The target is a TolB N-terminal domain-containing protein from a Calditrichota bacterium.

Target sequence: MVKPRMRSIAFSVVILAVPLRAQTNVAVIPLDAKGVSEIEASVLTERLALELFRTGRFTVLERGKMEDILTEQDFQLTGCVSEECLVEVGRLLGVEQMMAGSVSRIGNTYSVILRLISAESGAIV

Starting minibinder sequence: MKKLSREEMERRFRRVAREFFGEFGDRAKIRFSLNDDELQLTLDPEEDGLDYFYFMARFFIQLLVQ

Structure prediction before any mutation:
Amino acid sequence: MVKPRMRSIAFSVVILAVPLRAQTNVAVIPLDAKGVSEIEASVLTERLALELFRTGRFTVLERGKMEDILTEQDFQLTGCVSEECLVEVGRLLGVEQMMAGSVSRIGNTYSVILRLISAESGAIV
Amino acid sequence: MKKLSREEMERRFRRVAREFFGEFGDRAKIRFSLNDDELQLTLDPEEDGLDYFYFMARFFIQLLVQ
Repeated sequence: MVKPRMRSIAFSVVILAVPLRAQTNVAVIPLDAKGVSEIEASVLTERLALELFRTGRFTVLERGKMEDILTEQDFQLTGCVSEECLVEVGRLLGVEQMMAGSVSRIGNTYSVILRLISAESGAIV
Repeated sequence: MKKLSREEMERRFRRVAREFFGEFGDRAKIRFSLNDDELQLTLDPEEDGLDYFYFMARFFIQLLVQ
């Protein structure tokens, strides 16, 4: 009579799954410009992407690739400010999270508002 | 990815601000607020020529990854 052996198989599966842990995929959505030029807002957007990359904890979707994907899907980011819309964008881009927000200036004071949004749940992080 | 409570964000702000104070000192004043799960950072530069976008980006990302 041959007994089934189940114990060692489960242990091996767990070990293999752990080494494949990937960094969090993130897209940085172009920041809204309020009282700053679109060029200035673009610079901050790119600096945020660079700083996320430098942490070593995120895989940052390249801007050119993001633009290509949205163009292929015939999707416009203009007017996409709701959580539901941003979740859809995240799903189209194939990222887990999106960073969205705005940059404003009044006089010499700069103000930046940011949200980190999960594409799976739509929850604000 | 975990949610960030107001209390946790305030702790992270204080920790990151202490580190940046050592690097940037009095060259800029930074204020933080959390409203409806949106993080707002306000920068009042004390000196001309400070790279405000680089500084703000670094500050935000350090708050997030702490």

Every structure here is a model, and every effect on binding is a prediction drawn from those models rather than a measurement.

We begin with two replacements in the binder, D37N and Y52M, and the score is essentially unchanged. In the binder's second strand, N37 rests against target I124 just as D37 does, so the charge seems to matter little. In its second helix, M52 gives up the tyrosine's contact with target Y110, at no evident net cost. We keep the starting design.

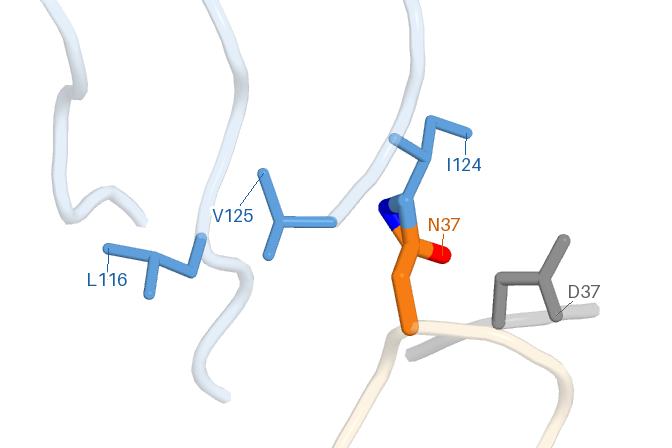
D37N near target L116, I124 and V125, with the old side chain in gray, the new one in orange and target residues in blue. In every panel, a dashed line is a polar contact in that particular model; some don't hold up in repeat predictions, and the text doesn't count them.

The next step, T42D with F60M, is far superior by the score. On the strand, T42 only grazes the target, whereas D42 forms a hydrogen bond to target S111, which binder Q40 gives up. On the helix, M60 covers target V112 and L114 as the phenylalanine does, and binder I61, L64 and V65 gain contacts with target M99, L114 and F58, respectively. Flexible methionine may let the helix settle more closely, though we cannot divide the credit between the replacements. This becomes the best design so far.

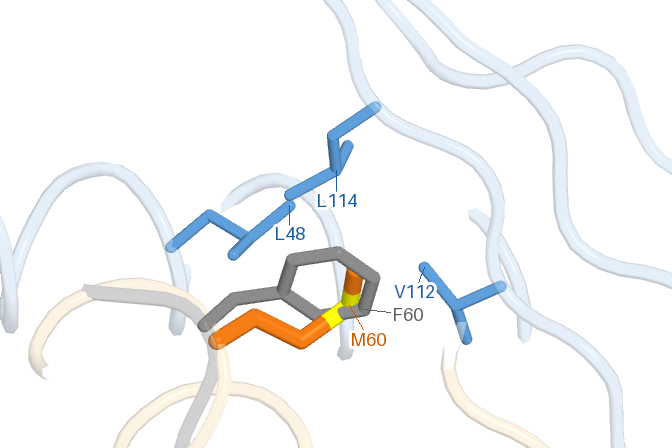
F60M with target L48, V112 and L114.

Now we try D37V and L64I, which are predicted to diminish binding sharply. Beforehand, binder D37 touches target I124 and binder L64 touches target L114. The variant has no reliable placement on the target, so contacts cannot tell us why. We set it aside.

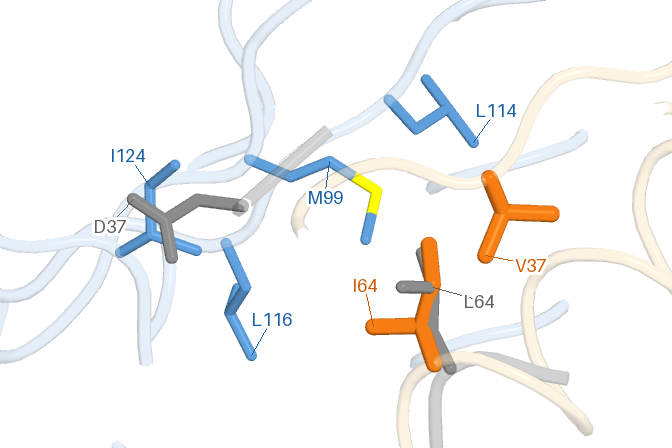
L64I and D37V with target M99, L114, L116 and I124.

With R31I, L39F and L41R, the design is far inferior by the score. R31, in the binder's first strand, only brushes target T109, but L39 and L41 pair their backbones with target L114 and V112, joining the two proteins strand to strand. No dependable pose emerges. A ring and a charge in place of these leucines may disturb that pairing.

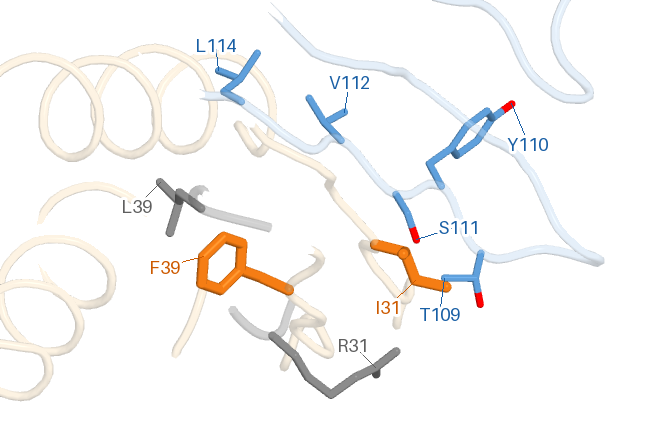
R31I and L39F, overlaid on the earlier design's pose, with target T109, Y110, S111, V112 and L114.

Next come E23R, D37V and L43V, and together they are predicted to boost binding. Position 23, in the first helix, makes no lasting target contact either way. The strand, however, slides by two residues: binder V37 now pairs with target L114, L39 with V112, and L41 with Y110. Binder V43 bonds to the backbone of target N108 and lies against Y110, the former backbone partner of L43. Binder M9 also reaches target R57.

Valine's preference for strands may favor this alignment, but D37V was also in a variant that lost, so context matters. All three replacements are carried forward.

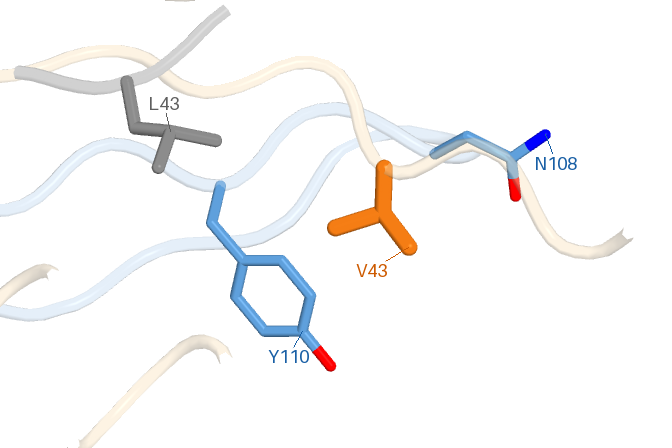
L43V with target N108 and Y110, the old binder overlaid on the new pose.

Q40N and F53I give a design that is far inferior by the score. Binder N40 turns a simple contact with target S111 into a hydrogen bond. On the helix, though, binder F53 spans target E40, L44 and Y110, while I53 reaches only target V43 and L44. Losing the broad aromatic ring plausibly outweighs the new bond. Binder R58 also comes close to the like-charged target R54.

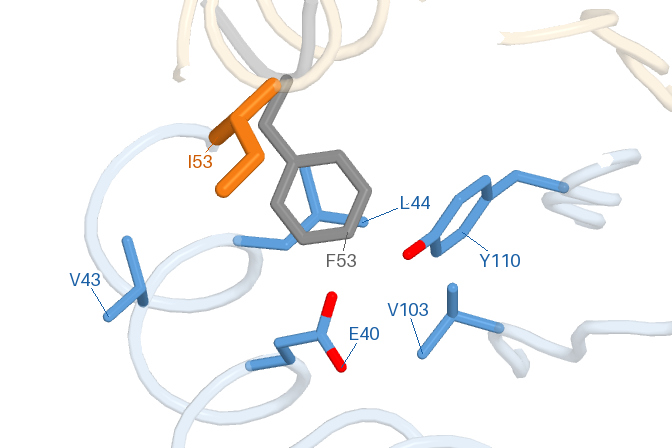
F53I with target E40, V43, L44, V103 and Y110.

The step combining K2L, N35R and D42N leaves predicted binding about level. Position 2 loses only a glancing contact. In the loop before the binder's second strand, R35 trades the asparagine's packing on target I124 for faint contacts with target E83, L114 and R115. Binder N42 keeps the hydrogen bond that D42 now makes to target T109, suggesting that this bond needs no charge. The best design so far stands.

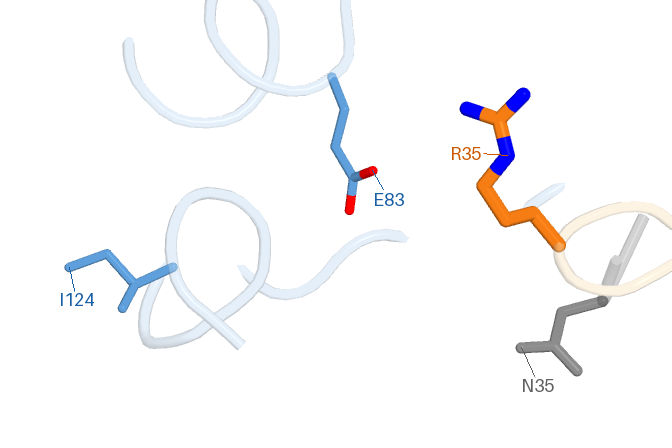
N35R with target E83 and I124.

On the binder's second helix, Y54W and R58K are predicted to diminish binding greatly. Y54 lies against target R47, and R58 against target E51. Both replacements keep the general chemistry, aromatic and basic, yet the model cannot place the variant with confidence. Shape and reach may matter here as much as chemical class.

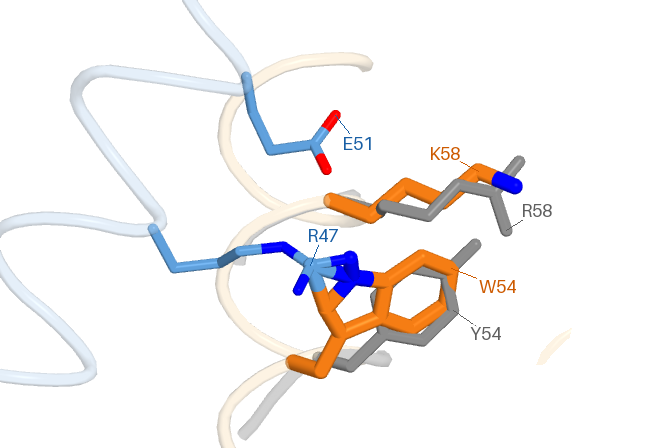
Y54W and R58K with target R47 and E51.

Pairing V37M with Y54E also proves far inferior by the score. Binder E54 makes a salt bridge with target R47, but sits near the negatively charged target E51, which may offset the benefit. Meanwhile the pose moves, and M37 loses the valine's backbone bond to target L114. The new salt bridge does not save the design.

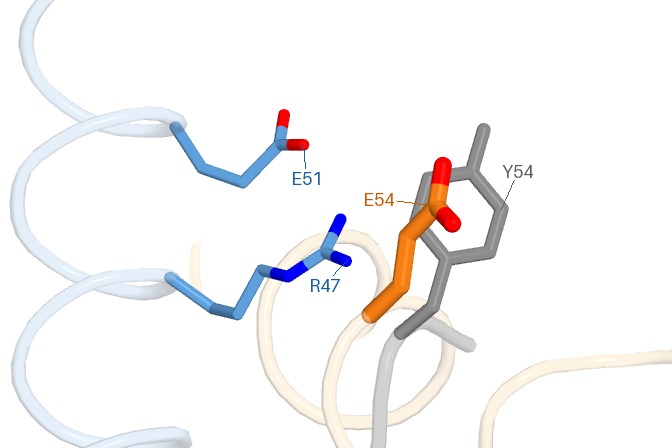
Y54E with target R47 and E51.

We turn to K2Q, L41I and P45D, and predicted binding falls steeply. Q2 stays clear of the target, I41 retains the backbone bond to target Y110, and the loop residue D45 forms a hydrogen bond to target N108, where proline simply packs. The losses are elsewhere: binder Y52 gives up both its hydrogen bond and its packing with target Y110, and binder M9 leaves target R57. Changing the leucine's shape or removing the rigid proline may displace these neighbors.

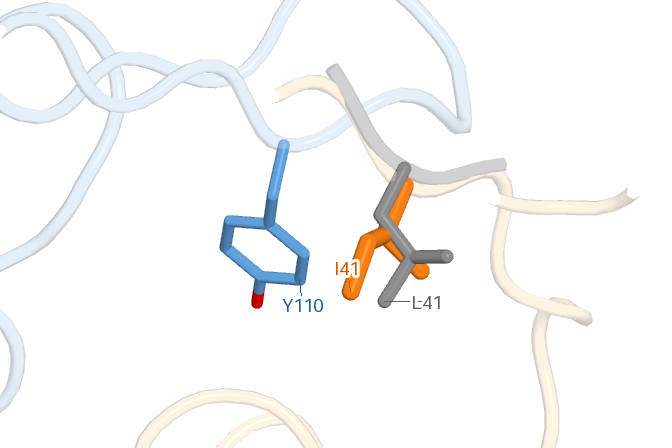
L41I with target Y110.

N35D, P45L and M60Q make the design far inferior by the score. The original residues touch target I124, N108 and the V112–L114 patch, respectively, and the variant finds no convincing pose. One suspect is Q60, which is close to methionine in size but brings a polar amide to a hydrophobic surface.

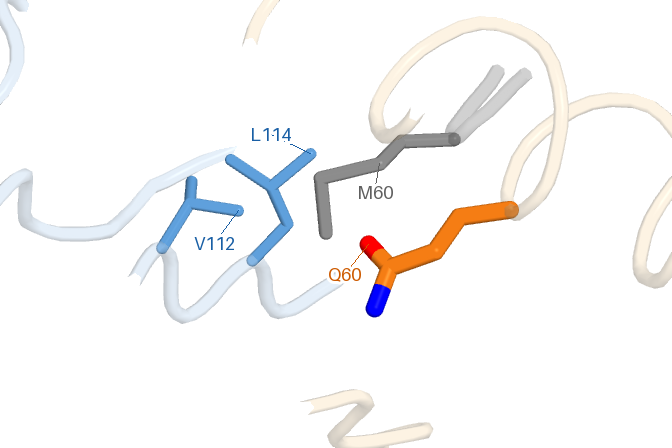
M60Q with target V112 and L114.

For D36I with L41F, the prediction is greatly diminished binding. Binder D36 forms a salt bridge with target R115, while I36 can only pack against R115, E83 and I117. The binder shifts, so that F41 pairs with target V112 rather than Y110, and V37 loses target L114. New loop contacts around target E83 apparently fail to compensate for the lost charge pair and strand alignment.

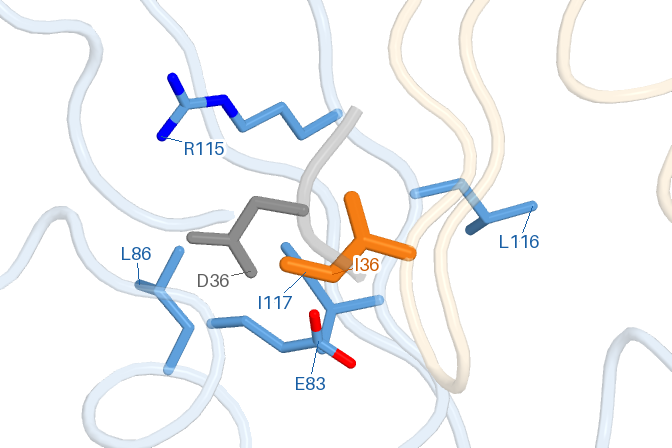
D36I with target E83, L86, R115, L116 and I117, the old binder overlaid on the new pose.

The combination of M1H and L41W is far inferior by the score. Position 1 has no stable target contact before or after, and W41 preserves the backbone bond to target Y110. But binder M9, D36 and P45 lose their packing on target R57, I113 and N108. The bulky ring may distort the binder, although even the same-sized isoleucine at 41 appeared in a losing variant.

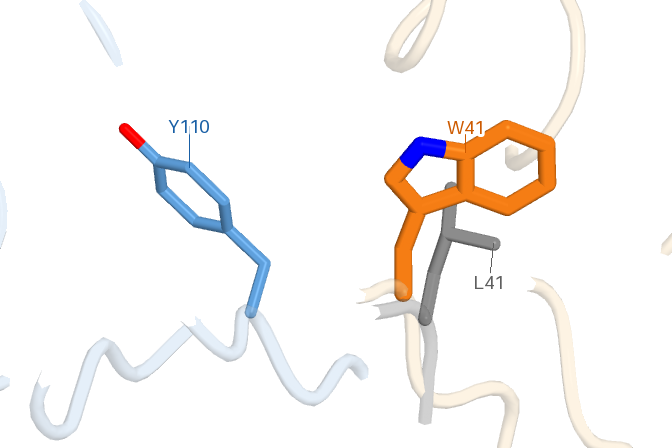
L41W with target Y110.

Now S33L, E47N and L64I go in together, and they are predicted to boost binding. Positions 33 and 47 sit in loops and stay off the target. Near the end of the second helix, L64 touches only target L114, whereas I64 fits against M99, L114 and L116. Binder M9 also gains target T55. Fuller hydrophobic packing is the likeliest explanation, though it is not tested alone. L64I fared badly in a variant made before the strand slid, so its value may depend on the setting. We adopt all three.

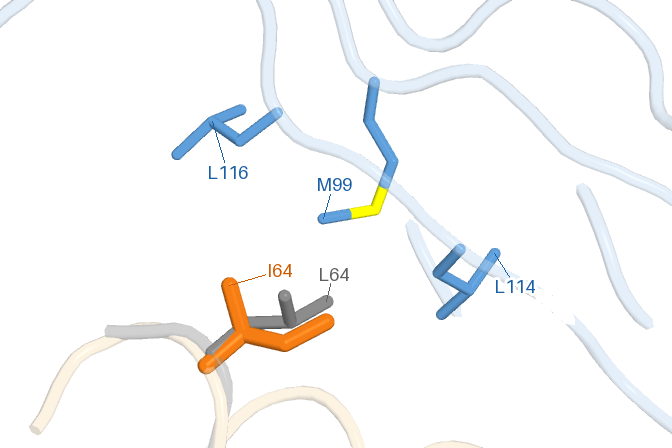
L64I with target M99, L114 and L116.

R12Q, F53H and V65G are predicted to diminish binding severely. Each alters an existing contact: binder R12 bonds to the backbone of target R54, binder F53 covers target E40, L44 and Y110, and binder V65 meets target F58. With no trustworthy pose, we can only infer that a shorter side chain, a more polar ring and a helix-loosening glycine are too much together.

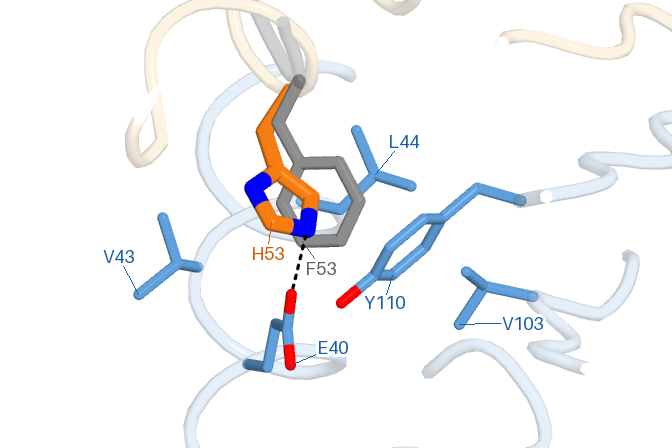
F53H with target E40, V43, L44, V103 and Y110.

By the score, K2L, L39M and I64T yield a far inferior design. L2 loses only light contacts, and M39 keeps the backbone bond to target V112. T64, however, retains only target M99, letting go of L114 and L116. Threonine branches like isoleucine, but is smaller and polar, probably a poor match for this hydrophobic patch.

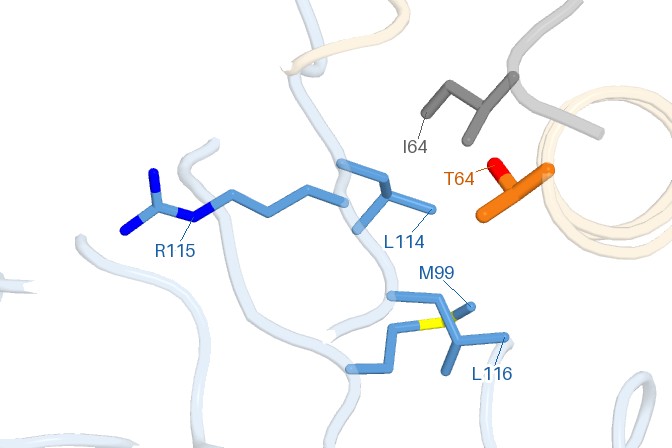
I64T with target M99, L114, R115 and L116.

Next we combine M9E, Q62F and I64L, and predicted binding drops a long way. Binder E9 loses the methionine's packing on target T55 and R57, while F62 finds no steady partner where glutamine grazed T55. Back at leucine, position 64 again touches only target L114. That supports a role for isoleucine's shape, but the loss of M9 could matter as much.

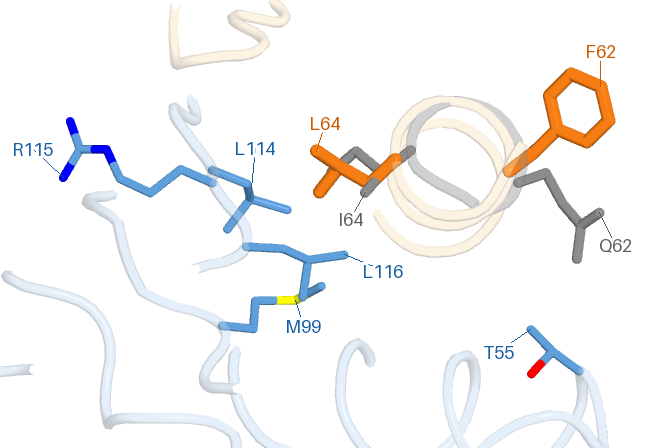
I64L and Q62F with target T55, M99, L114, R115 and L116.

With K3R, Y54E and R58K, the result is inferior by the score. Position 3 merely swaps faint contacts, from target A22 and G56 to I124. Binder E54 hardly reaches target R47, where tyrosine packs, and K58 keeps target E51 but approaches the positive target R54. Lost packing and charge repulsion may both contribute.

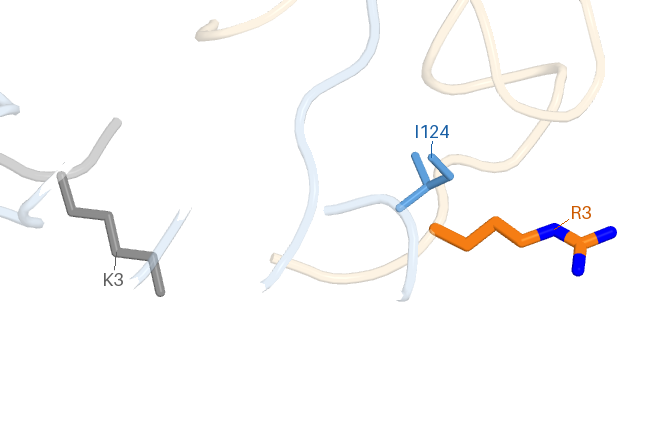
K3R with target I124, the old binder overlaid on the new pose.

R12K, L41Y and M60W are predicted to diminish binding heavily. Binder K12 loses the arginine's hydrogen bond to the backbone of target R54. Y41 still pairs with target Y110, and W60 still covers target V112 and L114, but the pose shifts and binder V37 loses its backbone bond to L114. The larger rings may crowd the fit between strand and helix.

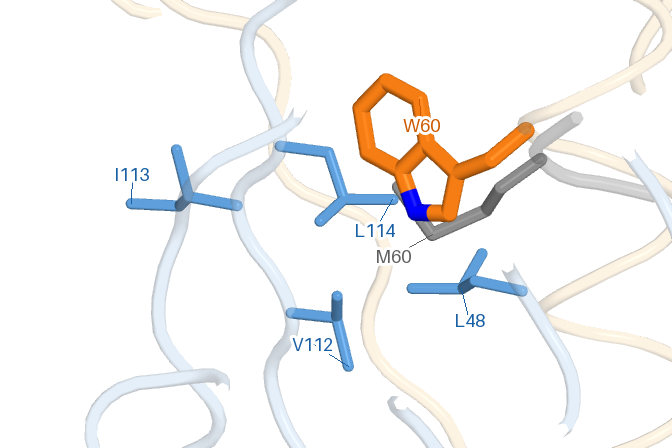
M60W with target L48, V112, I113 and L114.

The best design overall is therefore the one reached with S33L, E47N and L64I, which also carries T42D, F60M, E23R, D37V and L43V. It is far superior to the start by the score, and its interface is modeled with confidence.

Final sequence: MKKLSREEMERRFRRVAREFFGRFGDRAKIRFLLNDVELQLDVDPENDGLDYFYFMARFMIQLIVQ

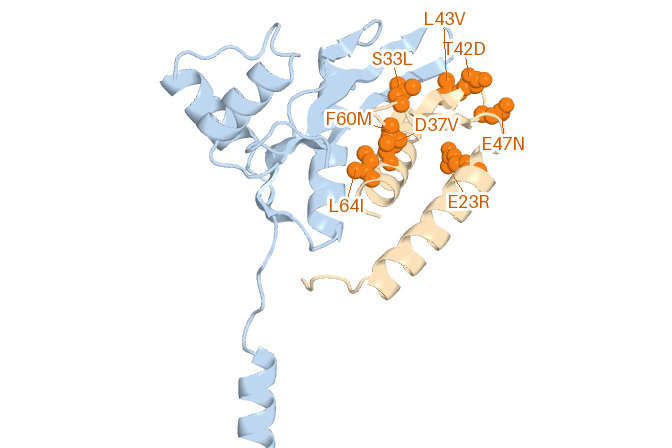
The final complex, with the target in pale blue, the binder in pale orange and side chains that differ from the start as orange spheres.

So what does this target want? The predictions favor a strand laid along its own, with binder V37, L39, L41 and V43 pairing with target L114, V112, Y110 and N108. Compact hydrophobic residues suit these positions, especially leucine at 41. Polar side chains complete the edge: an acid at binder 36 for target R115, and aspartate or asparagine at 42 for target T109.

They also favor a helix that covers the adjoining hydrophobic surface. Binder M60 lies on target V112 and L114, I61 on L48, L52 and M99, I64 on M99, L114 and L116, and V65 on F58. Aromatic rings at binder 52 and 53 meet target Y110, while binder Y54 and R58 face target R47 and E51. From the first helix, M9 and R12 hold the stretch from target R54 to R57.

Since the replacements come in groups, the warnings are inferences: avoid large rings or a charge at binder 41, polar residues at 60 and 64, loss of phenylalanine at 53, and new charges close to like charges on the target. Above all, the predictions favor preserving strand alignment and hydrophobic packing over adding a single hydrogen bond or salt bridge.